The surface covered here lies on an IPT/TIG domain-containing protein from an Actinomycetes bacterium. It runs from a leucine-rich helix, along an exposed strand, to a short helical turn and several neighbouring loops. The structures and binding outcomes that follow are all predictions, with no laboratory measurement behind them.

The target sequence is MEITATREGYATLALLSPATARIHDNVLEPKVALDREKVRAGAKLTVTGAGLTPGDAYALRLWPDELASAVADEFGEIRVRVAIPAAAELGERRIKLVAPDGTVLTATVEVLPAER

The starting binder is SNYNRDYTLDVKNVKASRKGDKTIYVFDVTVSDDDMVINITVTLEFDKNGRIISVTITAPREKYRRLLQRLIMAYLRQKGLKFARGPKITYRVN

Backbone model:
Amino acid sequence: MEITATREGYATLALLSPATARIHDNVLEPKVALDREKVRAGAKLTVTGAGLTPGDAYALRLWPDELASAVADEFGEIRVRVAIPAAAELGERRIKLVAPDGTVLTATVEVLPAER
Amino acid sequence: SNYNRDYTLDVKNVKASRKGDKTIYVFDVTVSDDDMVINITVTLEFDKNGRIISVTITAPREKYRRLLQRLIMAYLRQKGLKFARGPKITYRVN
């Protein structure tokens, strides 16, 4: 017995009724993003990953440092806040998210002098 | 590898049952794009609060594991289904 819309219990059944759905493959595209284009040495930024393999551990790098390691959730996503090393080389830099199989995703950030 | 195409998921043969305070859904999915067609079975287990605690994907080939895990999880989220914390995700080849 199917009941439409907002009723608890029956709404779940209606959502799983026979249907055709489309998933655009951009939700499957592995990608990394930063919450800002510029960051001062020693300051923090947020790194997000999407389209990752659920359960895999990813290394976040800004050569020569590894900034963090994060496990992709059940949706293939990560979200981690990291500090840029105070001694980081300035200018246009590449933050890399590295998969267990060695695949590298890259985002660009400008590292500015530390506040002092 | 252009990531500009759609996958079509045709869901059919939905069967529901109860096991104690949990609900079990089993359904068949035909997953297709321009180049492939895959027939799979998905089993969902819901807790008493209507949250998914288990997702099992039964598929014909191991090579589709990563694709199908991501695609089915994206589908379930698109449908607005809620997940318990740390749901069990299982992929089986038959």

The binder's first strand pairs with target A19 to I23, and its N-terminal loop meets target D25. Its helix lies across target I23, L28, T53 and F75, while its sheet covers target T12 to L16. Every change below is made in the binder, and each mutant is compared with the reference, the best design so far.

We begin with V11W/V14S. V11, in the first strand, makes a backbone hydrogen bond with target A19, and V14, in the following loop, rests against target L16 and P18. The pair leaves the binder an equally good one in the prediction, and is not kept. W11 retains the bond, which needs no particular side chain. S14 gives up the valine's contacts and only grazes target I3, a loss that seems tolerable in this combination.

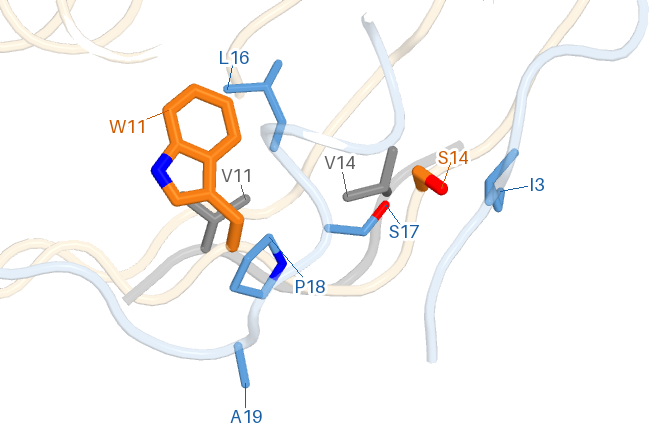
V11W/V14S near target L16, P18 and A19, with old side chains in gray, new ones in orange and target residues in blue. Only one of the repeated predictions is pictured each time, with dashes for its possible hydrogen bonds; the description keeps to bonds found in a majority of the models.

Q78L/K79V alters the end of the helix, where Q78 hydrogen-bonds to the backbone of target R22, and K79 both touches target L15 and bonds to its backbone. With these changes, the reference is predicted to remain the better binder. The mutant cannot be placed reliably on the target. Neither new side chain can donate a hydrogen bond, which may be the cost, though we cannot separate the two.

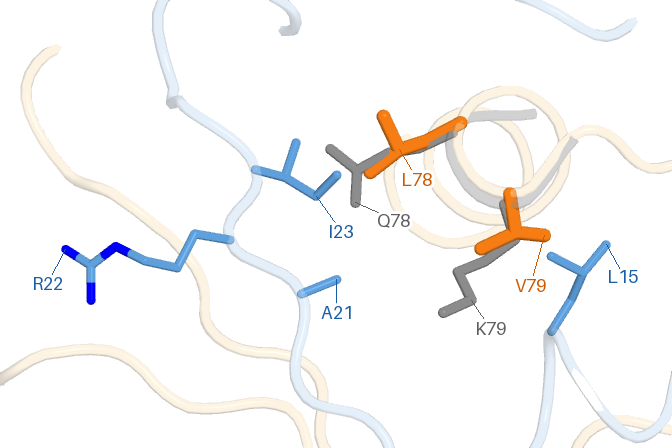
Q78L/K79V beside target L15, A21, R22 and I23.

In the loop after the helix, L81E/F83M replaces a leucine lying against target L15 and L16 and a phenylalanine lying against target F75. This variant is expected to bind the target worse, and its position on the target is uncertain. A carboxylate among leucines is plausibly unfavourable, and methionine lacks the ring that met target F75. Either could be responsible.

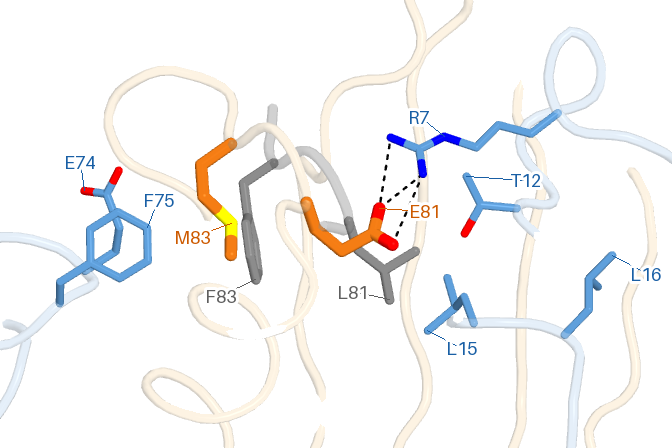
L81E/F83M with target L15, L16, E74 and F75.

Next is R5A/K12S. R5, in the N-terminal loop, lies along target D25 and bonds to it through the backbone, while K12, in the first strand, only brushes target P18. The changes leave a weaker predicted binder, with no dependable model of the complex. Removing a positive charge beside an aspartate is the likelier cause, but R5A is not tested alone.

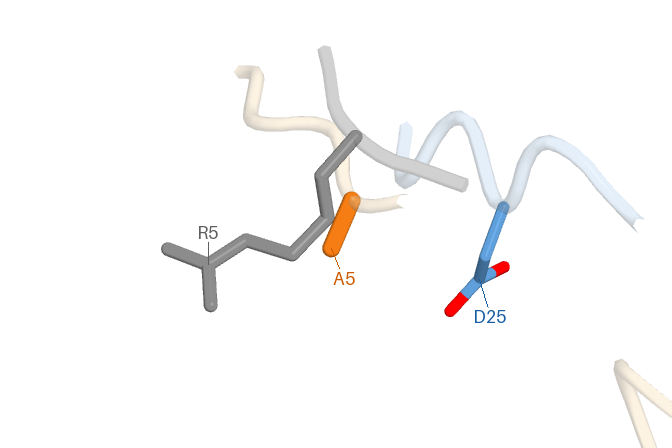
R5A beside target D25.

P87K changes a loop proline that sits against target E74. The reference is expected to stay ahead as a binder. No trustworthy arrangement emerges for the mutant, so there are no new contacts to read. Lysine might seem a natural partner for glutamate, but proline restricts the backbone, and that rigidity may matter more here than charge.

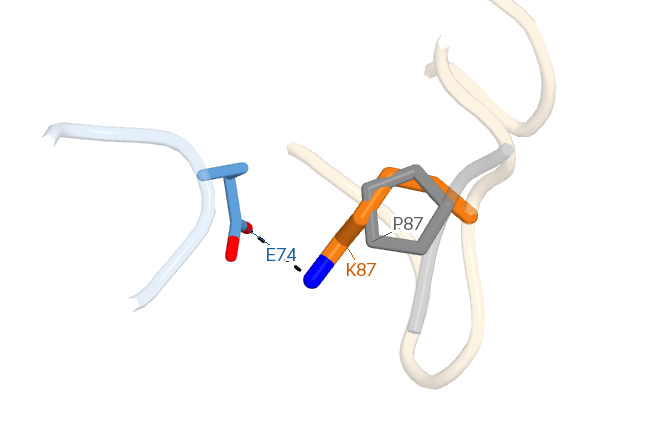
P87K next to target E74.

L67M/A74L changes two helix residues on the fringe of contact, L67 near target L28 and A74 near target I23 and V27. The variant is predicted to bind about as well, and is set aside. L74 reaches target I23 and D25, while M67 finds no lasting partner. The binder also shifts, and its N-terminus trades old contacts for new ones, so gains and losses may cancel.

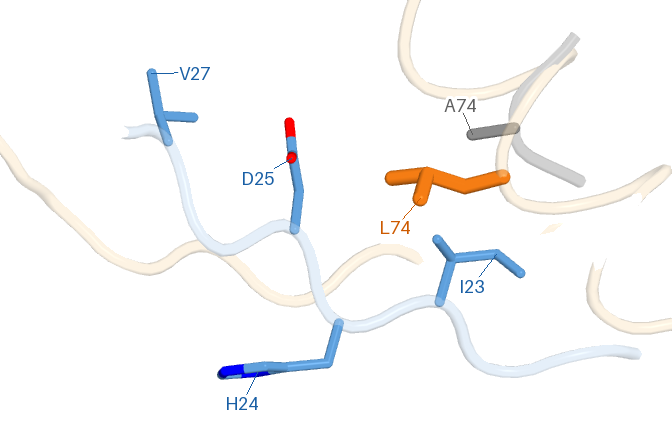
A74L among target I23, H24, D25 and V27.

A74Y replaces the same alanine, which scarcely reaches target I23 and V27. It leaves the binder far stronger in the prediction and becomes the reference. Y74 lies against both residues, and the binder's Y75 now meets target I23 too. A broad ring probably fills this hydrophobic space in a way that alanine cannot and that leucine, alongside L67M, does not. The gain comes even though Q78 loses its bond to target R22.

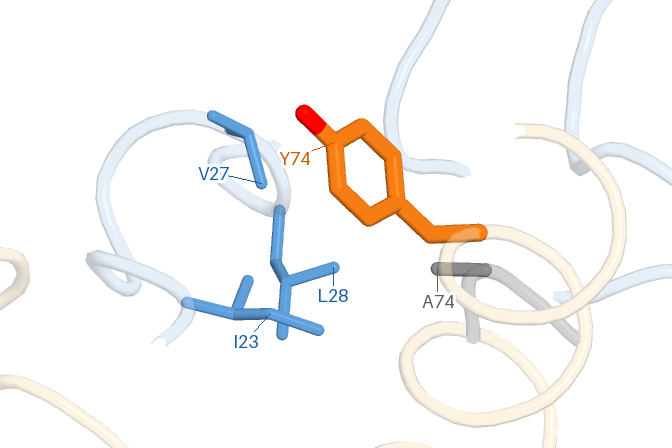
A74Y with target I23, V27 and L28.

N4A/F83H alters two loops. N4 hydrogen-bonds through its backbone to target D25, and F83 contacts target F75. Here the reference, carrying Y74, is predicted to be by far the better binder, and the mutant finds no convincing placement. Histidine is smaller and more polar than phenylalanine, and asparagine may help shape its loop. Both mutants that replace F83 lose ground, but each carries a second change.

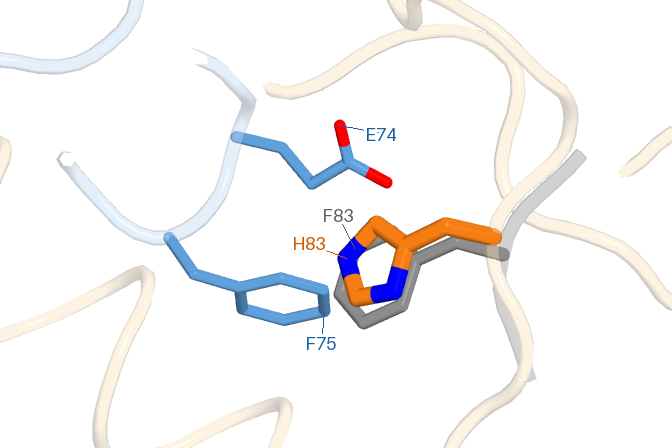
F83H near target E74 and F75.

A16V enlarges a second-strand residue that has only a glancing contact with target T4. The variant is expected to bind about as well, so the reference stands. V16 has no persistent target contact, which probably explains the small consequence. Elsewhere, the binder's R70 picks up target T53 with no evident benefit.

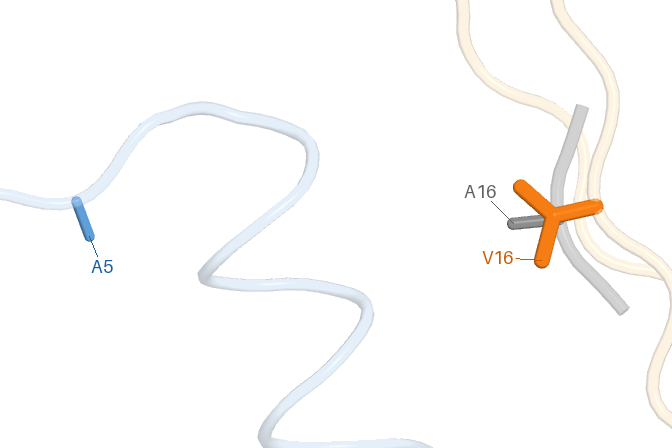
A16V near target A5.

R5P/P87K changes R5, with its backbone bonds to target D25, together with the proline against target E74. It leaves a far weaker predicted binder whose placement is unresolved. Proline has no backbone NH to donate, so it could disrupt the bonding to target D25. However, P87K is already unfavourable alone, and the share due to R5P is unknown.

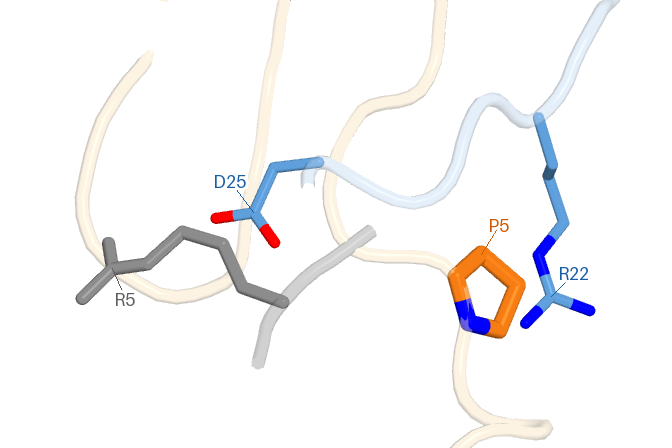
R5P laid onto the reference's pose, with target R22 and D25.

R61Y changes a loop residue that has no regular contact with the target. The reference is predicted to be matched as a binder, and stays in place. Y61 also remains clear of the target, suggesting that an aromatic ring helps only where there is a surface for it to cover.

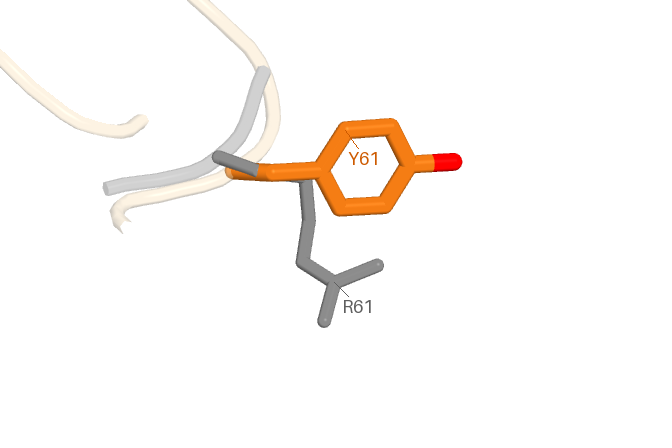
R61Y, with no target residue close enough to draw.

Now consider Y25V/Q69K. Y25, in the third strand, touches target L13 and L16 and hydrogen-bonds to the backbone of target G9 and L13. Q69, in the helix, just reaches target P54. The variant is modelled as binding about equally well and is not adopted. V25 retains only a faint contact with target L16, whereas K69 lies along target T53 and P54 and bonds to the latter's backbone. A loss at one site may offset a gain at the other.

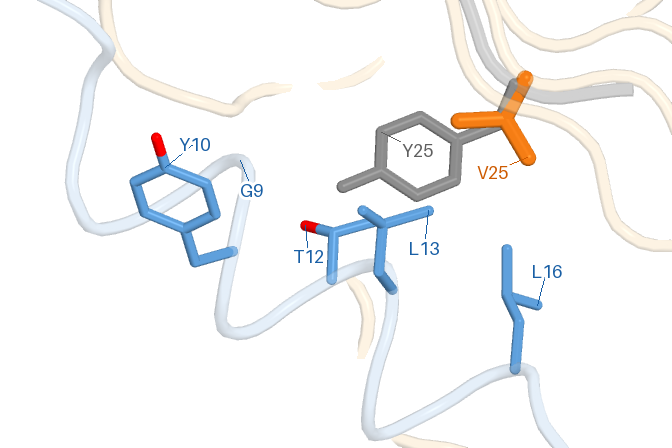
Y25V facing target G9, T12, L13 and L16.

A16V/Q69L combines changes at two marginal contacts, A16 by target T4 and Q69 by target P54. The pair leaves a stronger predicted binder, and both changes enter the reference. L69 settles against target T53 and P54, while V16 only skims target L13. The binder's R70 also gains target T53, and Y74 gains target L28. Since A16V alone makes little difference, leucine is the likely contributor, its nonpolar side chain suiting the proline ring and the threonine methyl group.

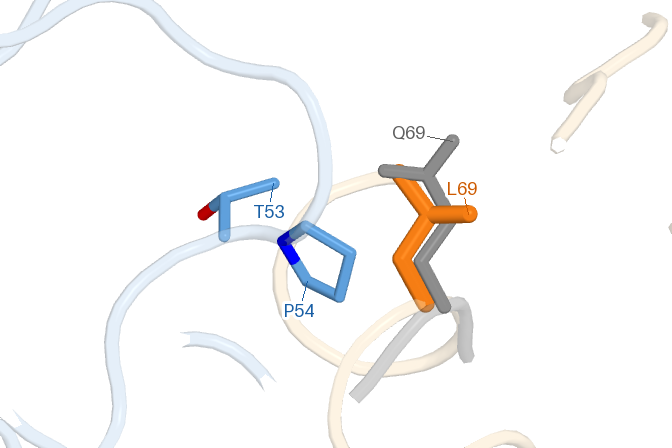
Q69L against target T53 and P54.

Y7K changes a first-strand residue whose backbone pairs with target I23 and whose side chain lies against target D25. The reference is expected to remain much the better binder. K7 keeps the strand pairing but loses the contact with target D25, and the binder's Y3 and R5 loosen their hold on that residue too. The ring may be supporting the whole N-terminal loop.

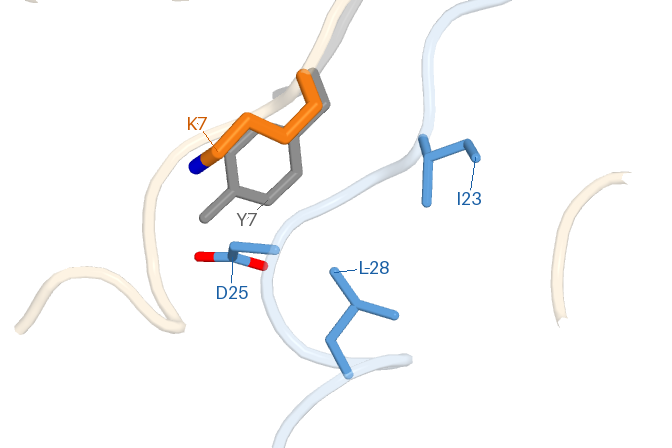
Y7K with target I23, D25 and L28.

Y7R/M73V replaces that tyrosine, by target I23 and D25, along with a helix methionine touching target P54 and E74. The variant is predicted to bind far worse. R7 keeps the backbone bond and even forms a salt bridge with target D25. V73 touches target F75 in place of the methionine's partners, and L69 loses target P54. M73V may contribute, but the lysine and arginine results together suggest that charge does not replace the ring at position 7.

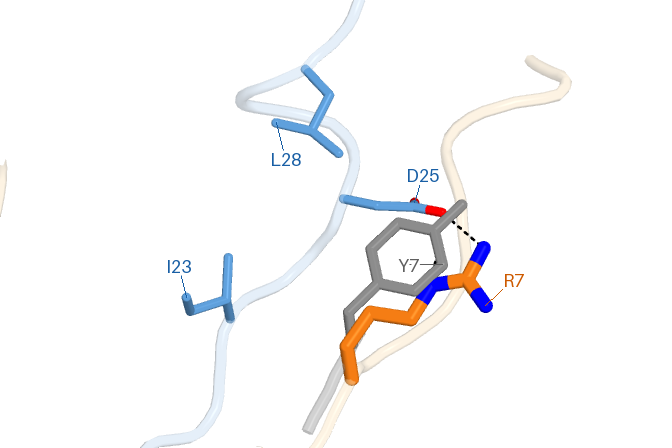
Y7R with target I23, D25 and L28.

R70N shortens a helix residue that contacts target L28, L52 and T53 and hydrogen-bonds to the backbone of target L28. It leaves a weaker predicted binder. N70 touches target L28 and P54 and bonds to the backbone of target L52 instead. Although R65 and R66 gain contacts, L69, Y74 and Y75 each lose hold of a target residue. Arginine's reach may help keep the helix seated.

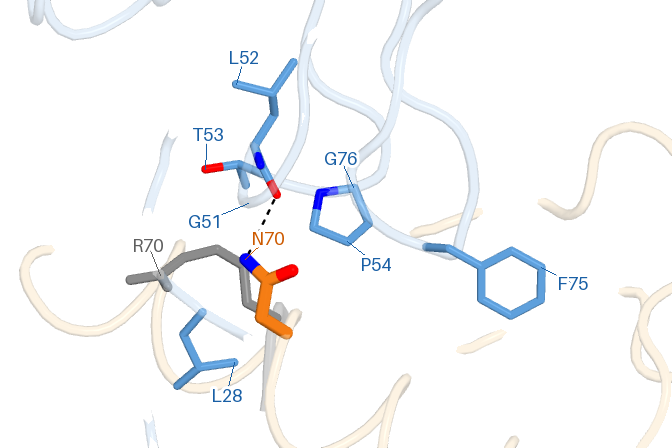
R70N among target L28, G51, L52, T53 and P54.

The best design overall is therefore A16V/Q69L/A74Y, predicted to bind far better than the start, with a confidently modelled interface. Its sequence is SNYNRDYTLDVKNVKVSRKGDKTIYVFDVTVSDDDMVINITVTLEFDKNGRIISVTITAPREKYRRLLLRLIMYYLRQKGLKFARGPKITYRVN

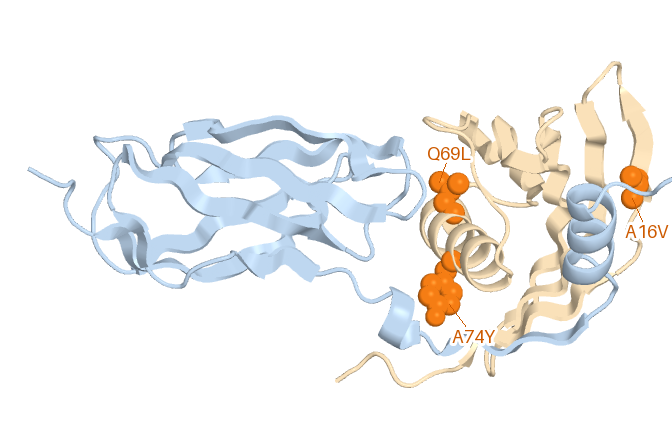
The final complex, with the target in pale blue, the binder in pale orange and side chains that differ from the start as orange spheres.

The predictions favor a binder that pairs its first strand with target A19 to I23 and covers the nearby nonpolar surface with its helix. The clearest preference is for tyrosine at binder position 74, over target I23, V27 and L28. Leucine at 69 appears to suit target T53 and P54. Tyrosine at 7, a long arginine at 70 and proline at 87 are all worth keeping.

Evidence from paired changes is less direct, but it favors retaining N4 and R5 beside target D25, K79 and L81 at the target's leucine-rich helix, and F83 against target F75. Binder positions 11, 14, 16 and 61 look more tolerant. The predictions discourage trading a well-seated ring for a positive charge merely because an acidic residue is near, and they show no reward for bulk that never reaches the target.